# Side-chain changes in a minibinder against a bacterial Rieske domain

The target is a bacterial Rieske domain-containing protein, and the sequence used here may be one domain of it.

Target sequence: MVTEMVEEYTKICAEADISEGEVRTFDINGRPIAVAKYEGNIYAVDDICTHDGGDLGEGDVIKGQIQCPRHGARFDLKTGEVTRMPAVFAIETHEVKIVAGEVYVAVPA

Starting binder, a helical minibinder of 89 residues: SMQAFIQGIFRYLYESADKGIDASKEIPIFFEEVKARGPLDLVKKQLEKQIQLAEENKDADDFDPFMKKNVPAFKKNFSQLLKLIKEAQ

Predicted starting complex, target first:
Amino acid sequence: MVTEMVEEYTKICAEADISEGEVRTFDINGRPIAVAKYEGNIYAVDDICTHDGGDLGEGDVIKGQIQCPRHGARFDLKTGEVTRMPAVFAIETHEVKIVAGEVYVAVPA
Amino acid sequence: SMQAFIQGIFRYLYESADKGIDASKEIPIFFEEVKARGPLDLVKKQLEKQIQLAEENKDADDFDPFMKKNVPAFKKNFSQLLKLIKEAQ
Repeated sequence: MVTEMVEEYTKICAEADISEGEVRTFDINGRPIAVAKYEGNIYAVDDICTHDGGDLGEGDVIKGQIQCPRHGARFDLKTGEVTRMPAVFAIETHEVKIVAGEVYVAVPA
Repeated sequence: SMQAFIQGIFRYLYESADKGIDASKEIPIFFEEVKARGPLDLVKKQLEKQIQLAEENKDADDFDPFMKKNVPAFKKNFSQLLKLIKEAQ
């Protein structure tokens, strides 16, 4: 109960502001977060590729994965797990909820 | 941090292969550093995963041709370090 109450959601934009297959970057509690829409669902992951620190928000959404533009590492949008080399470590994913057409993302302070 | 240390090793192994640089002299040095800092099991698991990803990715339709060309070099580097770790266990 208390742990859930300290997890803060930040309103970032209207759901309609993010197009299918689009990735946008938001600074949430000092962390760069990449937010993507795929097959109508909104996903939020850390914006920083674990391979070389590249910006994932500059990349592409491909088959439910986000691809780093530098060396083509891929991460599963649902789990953050590496799906394509050369990344080694998973990226963190963040809870998303839609309330009255607005996107909220939970990123700890 | 431990993650940054491990990431640095993998970044070197990937980049040296991309540039055609022989990493054989550095791999024993990386092994000794991993052994000294204690993350042998973690590095072993990550090497095994990277070898598995290399096998899976080489057959993917949309895999970057430059990366595909370098898969044998990536796997060689990973296998050399993995062999040293296995021999120490």

The site centres on the target loop from V82 to F89, where hydrophobic M85, P86, V88 and F89 follow the positively charged R84. Target T50, H51, I62, K63 and R74 complete it. The binder faces this surface with helices 1, 3 and 4 and the loop between the last two.

All structures and binding outcomes here are computed, not measured. Each variant is made from the running best, initially the starting binder, and compared with it.

## 1. Q46V and K49H

The Q46V, K49H variant's affinity is estimated to be higher than the starting binder's. On helix 3, V46 keeps the glutamine's contact with target V88, while H49 trades a salt bridge to target E81 for packing against V82. Less polar contacts may suit these valines, though neither change is tested alone. Both are carried forward.

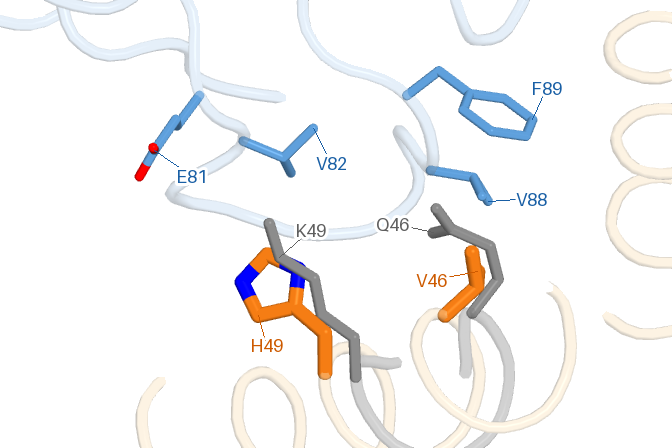
Q46V and K49H, with old side chains in gray, new ones in orange, and target E81, V82, V88 and F89 in blue. The close-ups each come from a single predicted structure, whose polar contacts are dashed; the text counts only contacts that most of the models share.

## 2. L53F, F63L, F74L and F78Y

With L53F, F63L, F74L and F78Y, the predicted interaction loses much of its strength. In the running best, binder L53 rests on target V82 and T83, and binder F63, F74 and, marginally, F78 surround target M85. The variant cannot be placed reliably on the target, so its contacts cannot show which change is responsible.

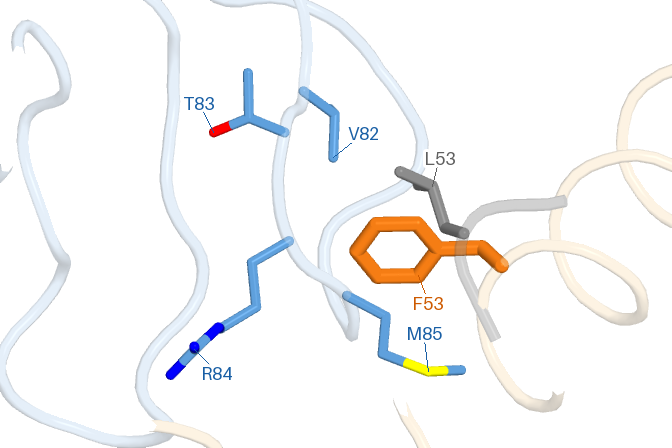
L53F beside target V82, T83, R84 and M85.

## 3. Q3K and Y14V

With Q3K and Y14V in helix 1, the binder is expected to bind far worse. K3 still lies against target F89, but V14 loses the tyrosine's packing on target M85 and P86. Valine is probably too short to reach them, which makes Y14V the likelier cause.

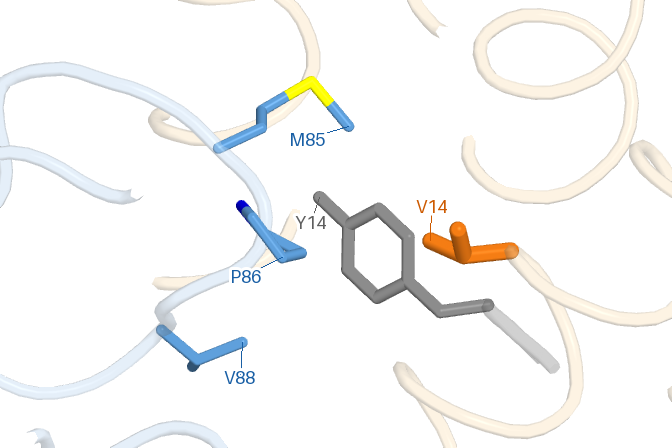
Y14V with target M85, P86 and V88.

## 4. L53F, A54L, D62N and F74Y

Introduced together, L53F, A54L, D62N and F74Y are a large setback for predicted binding. Positions 53, 54 and 74 gain bulk where they met target V82, T83 and M85. In the binder's loop, D62N removes the charge that paired with target R74 and R84. Crowding or the lost charge could be responsible, but no dependable model of the complex emerges to distinguish them.

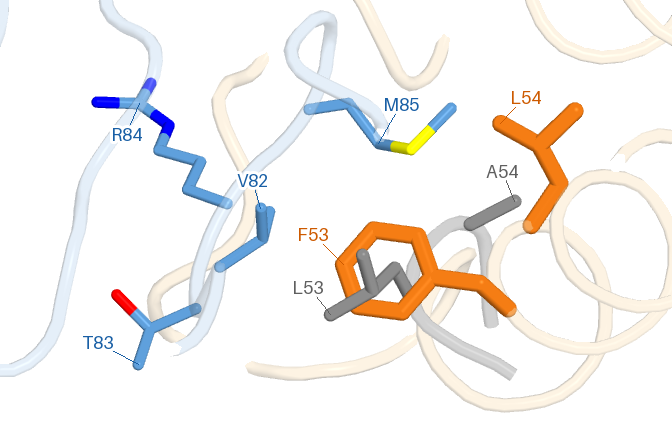
L53F and A54L near target V82, T83, R84 and M85.

## 5. Q3E, Q7N, R11D and P39A

The combination of Q3E, Q7N, R11D and P39A is predicted to be a wash. Binder E3 and N7 keep their contacts with target F89, and N7 preserves the hydrogen bond to the target T50 backbone. D11 hydrogen-bonds to target H51, which the arginine only grazed, and position 39 stays off the interface. The changes may be individually neutral or may offset one another.

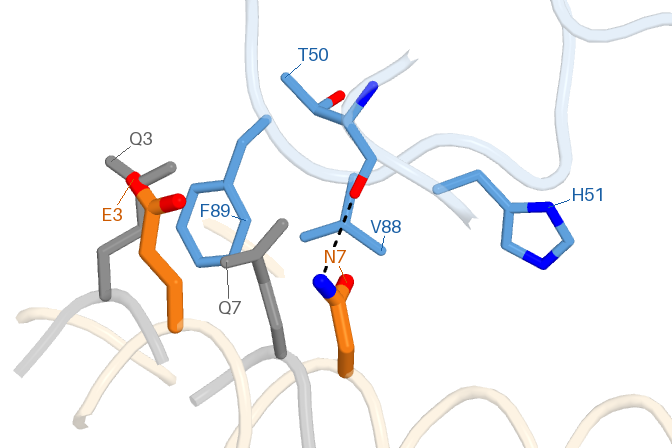
Q7N and Q3E with target T50, H51, V88 and F89.

## 6. I6E and N57A

The I6E, N57A variant's affinity is estimated to be lower than that of the running best. Binder I6 packed against target F89, whereas E6 finds no lasting contact. A57 still touches target M85 but gives up hydrogen bonds to the T83 and M85 backbone. Either loss could matter, and a carboxylate is generally a poor partner for an aromatic face.

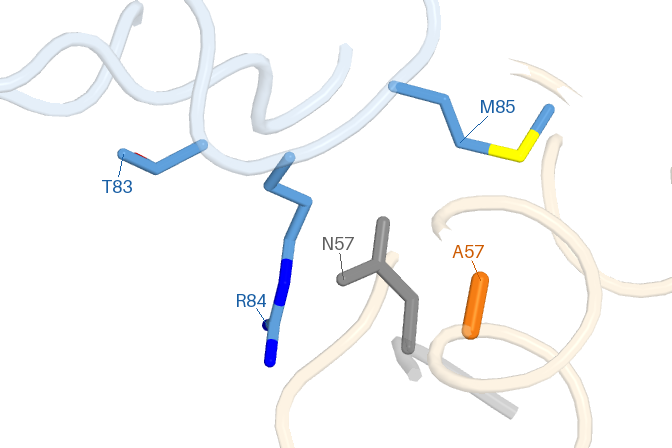
N57A beside target T83, R84 and M85.

## 7. Q3F

With Q3F, the modelled interaction keeps about the strength of the running best. Phenylalanine meets target F89 as glutamine did, while binder V46 loses its contact with target V88. An aromatic ring this near the start of helix 1 seems to offer no net benefit.

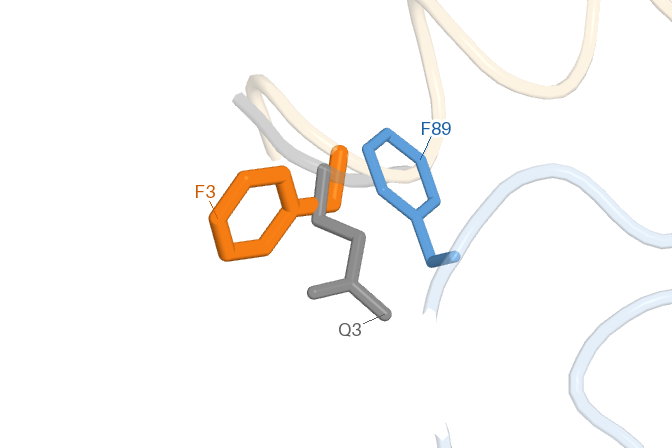
Q3F next to target F89.

## 8. R11D

With R11D in place, the binder is expected to bind the target better. Aspartate turns a glancing contact with target H51 into a hydrogen bond, plausibly because a carboxylate can accept one from the histidine ring. Binder Q7 also moves its hydrogen bonding from the backbone of target T50 to that of P86 and V88. The gain suggests that other changes in variant 5 masked this one. R11D is carried forward.

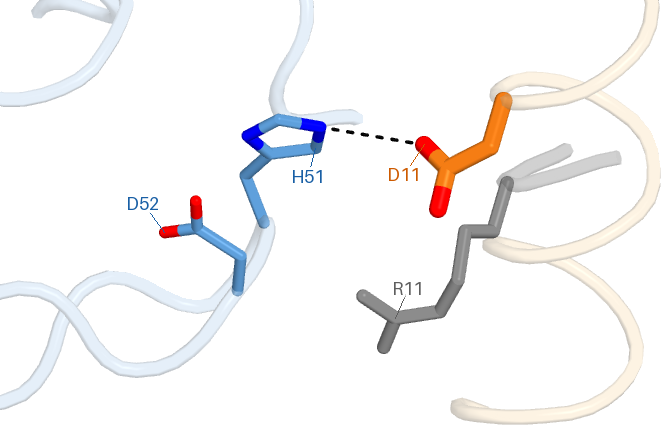
R11D with target H51 and D52.

## 9. Y14A and L42F

Introduced into this binder, Y14A and L42F are a large setback for computed binding. F42 on helix 3 retains the leucine's contact with target F89, but A14 no longer reaches target M85 or P86. Together with variant 3, this points to a need for a large side chain at position 14.

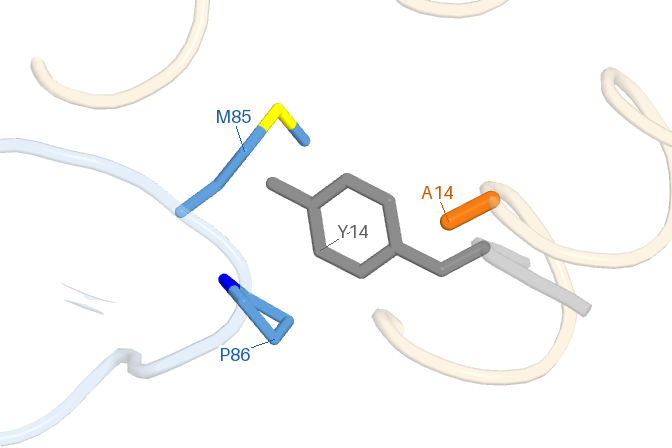
Y14A with target M85 and P86.

## 10. Q3V, Y14L, A54V and F63D

The set of Q3V, Y14L, A54V and F63D is a predicted setback. Contacts at positions 3 and 54 change little, and L14 still covers target M85 and P86, which may explain a milder loss than with valine or alanine there. Binder D63 gives up the ring's packing on target R84 and M85. Its neighbour D62 loses salt bridges to target K63 and R74, although binder D64 gains one to R84.

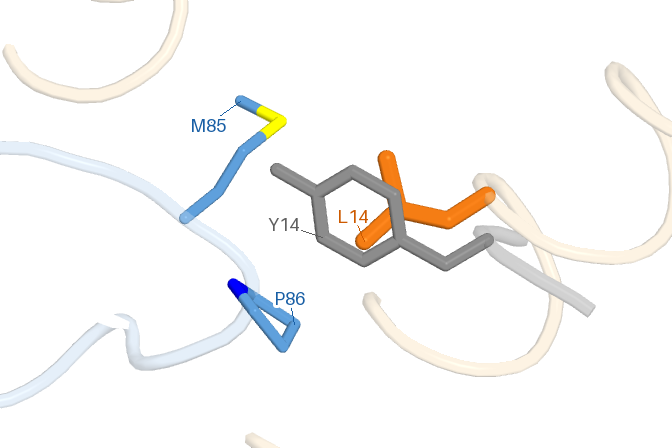
Y14L with target M85 and P86.

## 11. F10Y and D62Q

The F10Y, D62Q variant's affinity is estimated to be far below that of the running best. F10Y adds a hydroxyl to a ring that sat against target V88. D62Q neutralises the residue that bridged target K63, R74 and R84. With no trustworthy bound structure the cause stays open, though variant 4 also lost this charge and fared similarly.

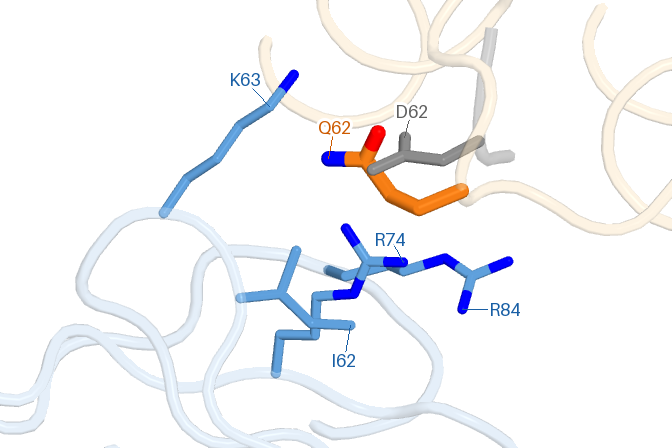
D62Q among target I62, K63, R74 and R84.

## 12. N57L

The N57L variant's predicted interaction is about as strong as that of the running best. Leucine exchanges a hydrogen bond and packing with target R84 for packing on M85. Binder D62 loses its backbone hydrogen bond to R84, and binder F63 its contact with M85. The new nonpolar contact may offset these losses. Asparagine appears dispensable here, which casts some suspicion on I6E in variant 6.

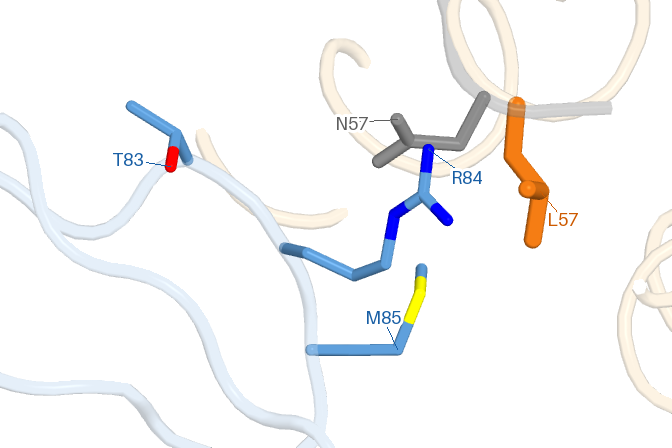
N57L beside target T83, R84 and M85.

## 13. Q7S and A54T

With Q7S and A54T in place, the binder is expected to bind worse. Binder Q7 touched target H51 and V88 and hydrogen-bonded to the P86 and V88 backbone, whereas the shorter serine only brushes F89. The bond from binder D11 to target H51 also disappears. T54 gains packing on target M85, so the losses along helix 1 seem the likelier explanation.

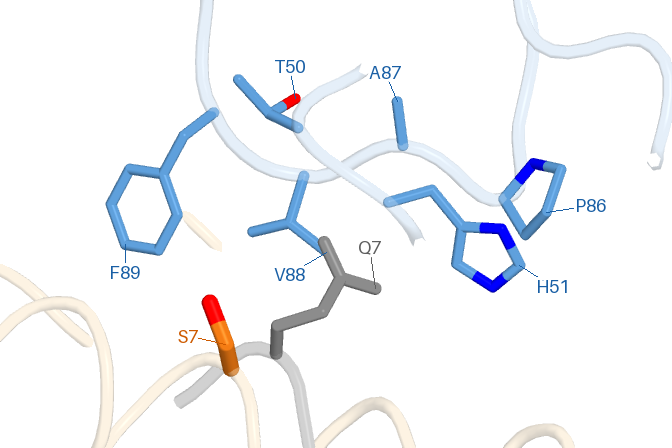
Q7S with target H51, P86, V88 and F89.

## 14. Y14F, V46L, N57D and F74Y

Introduced together, Y14F, V46L, N57D and F74Y are an improvement for predicted binding. F14 stays on target M85 and P86, and L46 on target V88 and F89. D57 replaces a hydrogen bond to target R84 with a salt bridge, and Y74 reaches M85, which F74 had ceased to touch steadily.

Adding a charge pair while preserving hydrophobic cover is a plausible reason, but no single change can take the credit. F74Y is evidently tolerated in this setting, despite its presence in variant 4. All four changes are carried forward.

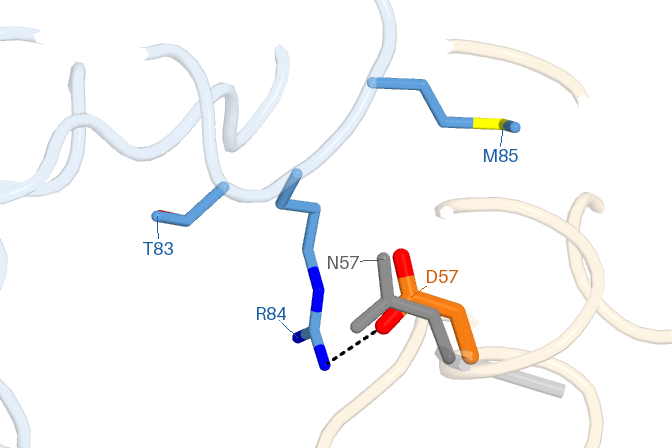
N57D beside target T83, R84 and M85.

## 15. D11T, L46I, F63N and Y74S

Together, D11T, L46I, F63N and Y74S are computed to be a wash. T11 hydrogen-bonds to target H51, which D11 only skims in the running best. I46 keeps target V88 and F89 covered, and S74 still touches M85. N63 loses contact with target R84 and M85, while binder F14 picks up target H71. The aromatic rings at 63 and 74 thus appear replaceable, at least in this combination.

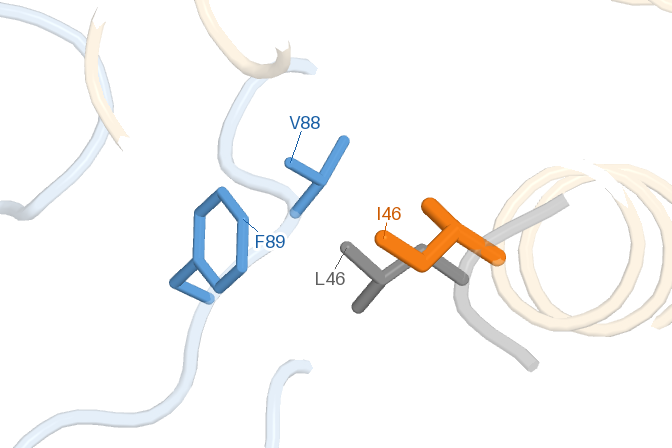
L46I with target V88 and F89.

## 16. F14Y, D57Q, D62Y and F63K

With F14Y, D57Q, D62Y and F63K, affinity is estimated to be lower than that of the running best. Y14 packs as the phenylalanine did, but Q57 loses the salt bridge to target R84, and binder Y62 and K63 make no stable target contact. Binder D64 now pairs with target R74 and R84. That substitute acid may explain why losing D62 accompanies a smaller decline here than in variants 4 and 11.

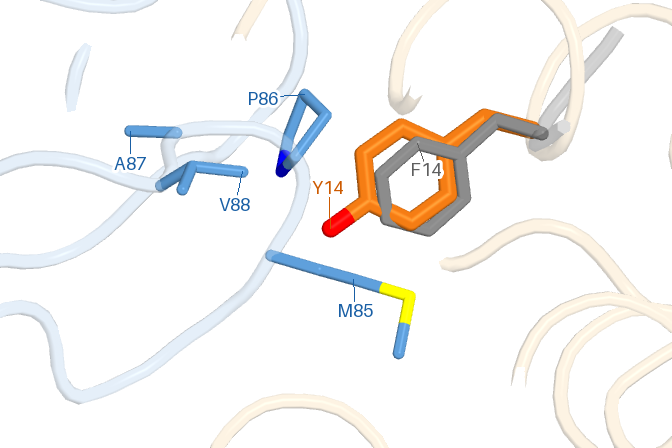
F14Y with target M85, P86, A87 and V88.

## 17. H49I and Q50I

The modelled interaction of the H49I, Q50I variant is much weaker than that of the running best. Binder H49 and Q50 hydrogen-bonded to the backbone of target V82 and A87, respectively, which isoleucine side chains cannot do. I49 loses steady contact, and I50 lies against target M85 instead. Hydrophobic packing apparently does not replace these polar anchors on helix 3.

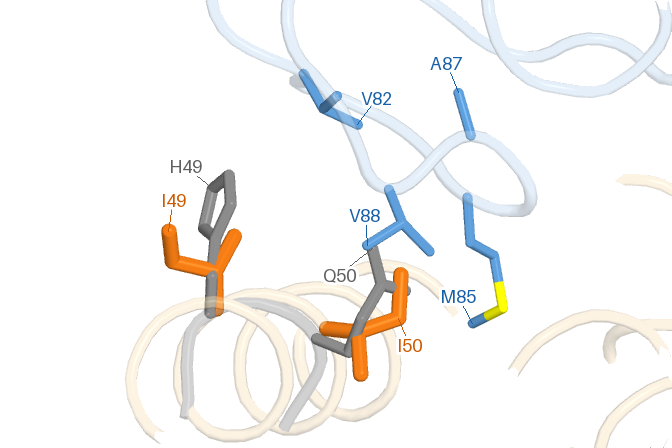
Q50I and H49I with target V82, M85, A87 and V88.

## 18. K19A, H49K, A60E and S79R

With K19A, H49K, A60E and S79R in place, the binder is expected to bind worse. Positions 19 and 79 stay clear of the target, and E60 makes only a glancing contact with target K63. K49 loses the histidine's hydrogen bond and packing at target V82 and scarcely reaches E81. This agrees with the preference for histidine suggested by variant 1, although binder D62 also loses its salt bridge to target R84.

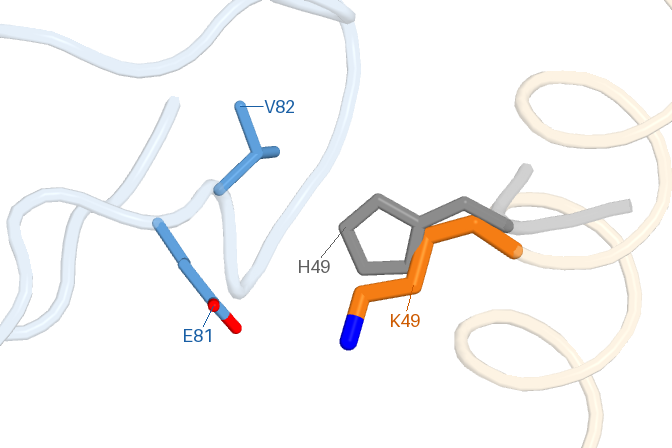
H49K near target E81 and V82.

## The best design and what the target wants

Variant 14 is the best design overall, with a confidently modelled interface and predicted binding far better than the start. It differs from the starting binder by R11D, Y14F, Q46L, K49H, N57D and F74Y.

Final sequence: SMQAFIQGIFDYLFESADKGIDASKEIPIFFEEVKARGPLDLVKKLLEHQIQLAEEDKDADDFDPFMKKNVPAYKKNFSQLLKLIKEAQ

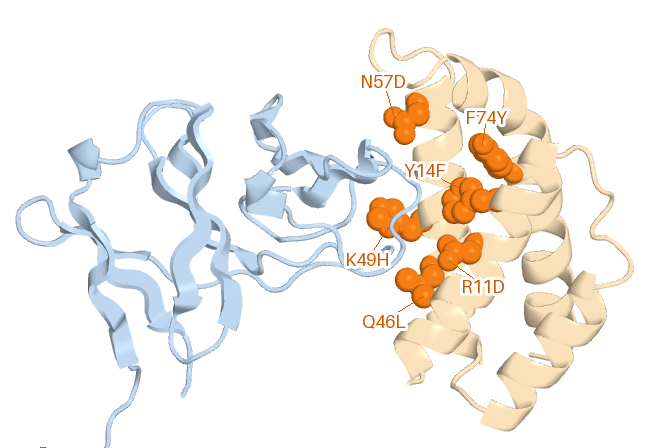
The final complex, with the target in pale blue, the binder in pale orange and side chains that differ from the start as orange spheres.

The predictions favor hydrophobic cover over the target loop. Binder position 14 does best with an aromatic ring on target M85 and P86, while an aliphatic residue at 46 joins binder I6 and F10 over target V88 and F89. Binder L53 and M67 pack along the stretch from target V82 to M85.

Around that cover, they favor polar side chains that reach the target backbone, namely binder H49, Q50 and probably an amide at 7. Aspartates at 57 and 62 suit target R84, with D62 also engaging target K63 and R74. Position 11 prefers a short hydrogen-bonding residue facing target H51. R11D is the only gain traced to a single change, so the other preferences are inferred from combinations.

Binder positions 3, 57, 63 and 74 allow some latitude. The predictions argue against small residues at 14, serine at 7, an acid at 6, isoleucines at 49 and 50, and removing the charge at 62. L53F also deserves caution, since it appears only in variants with large predicted losses.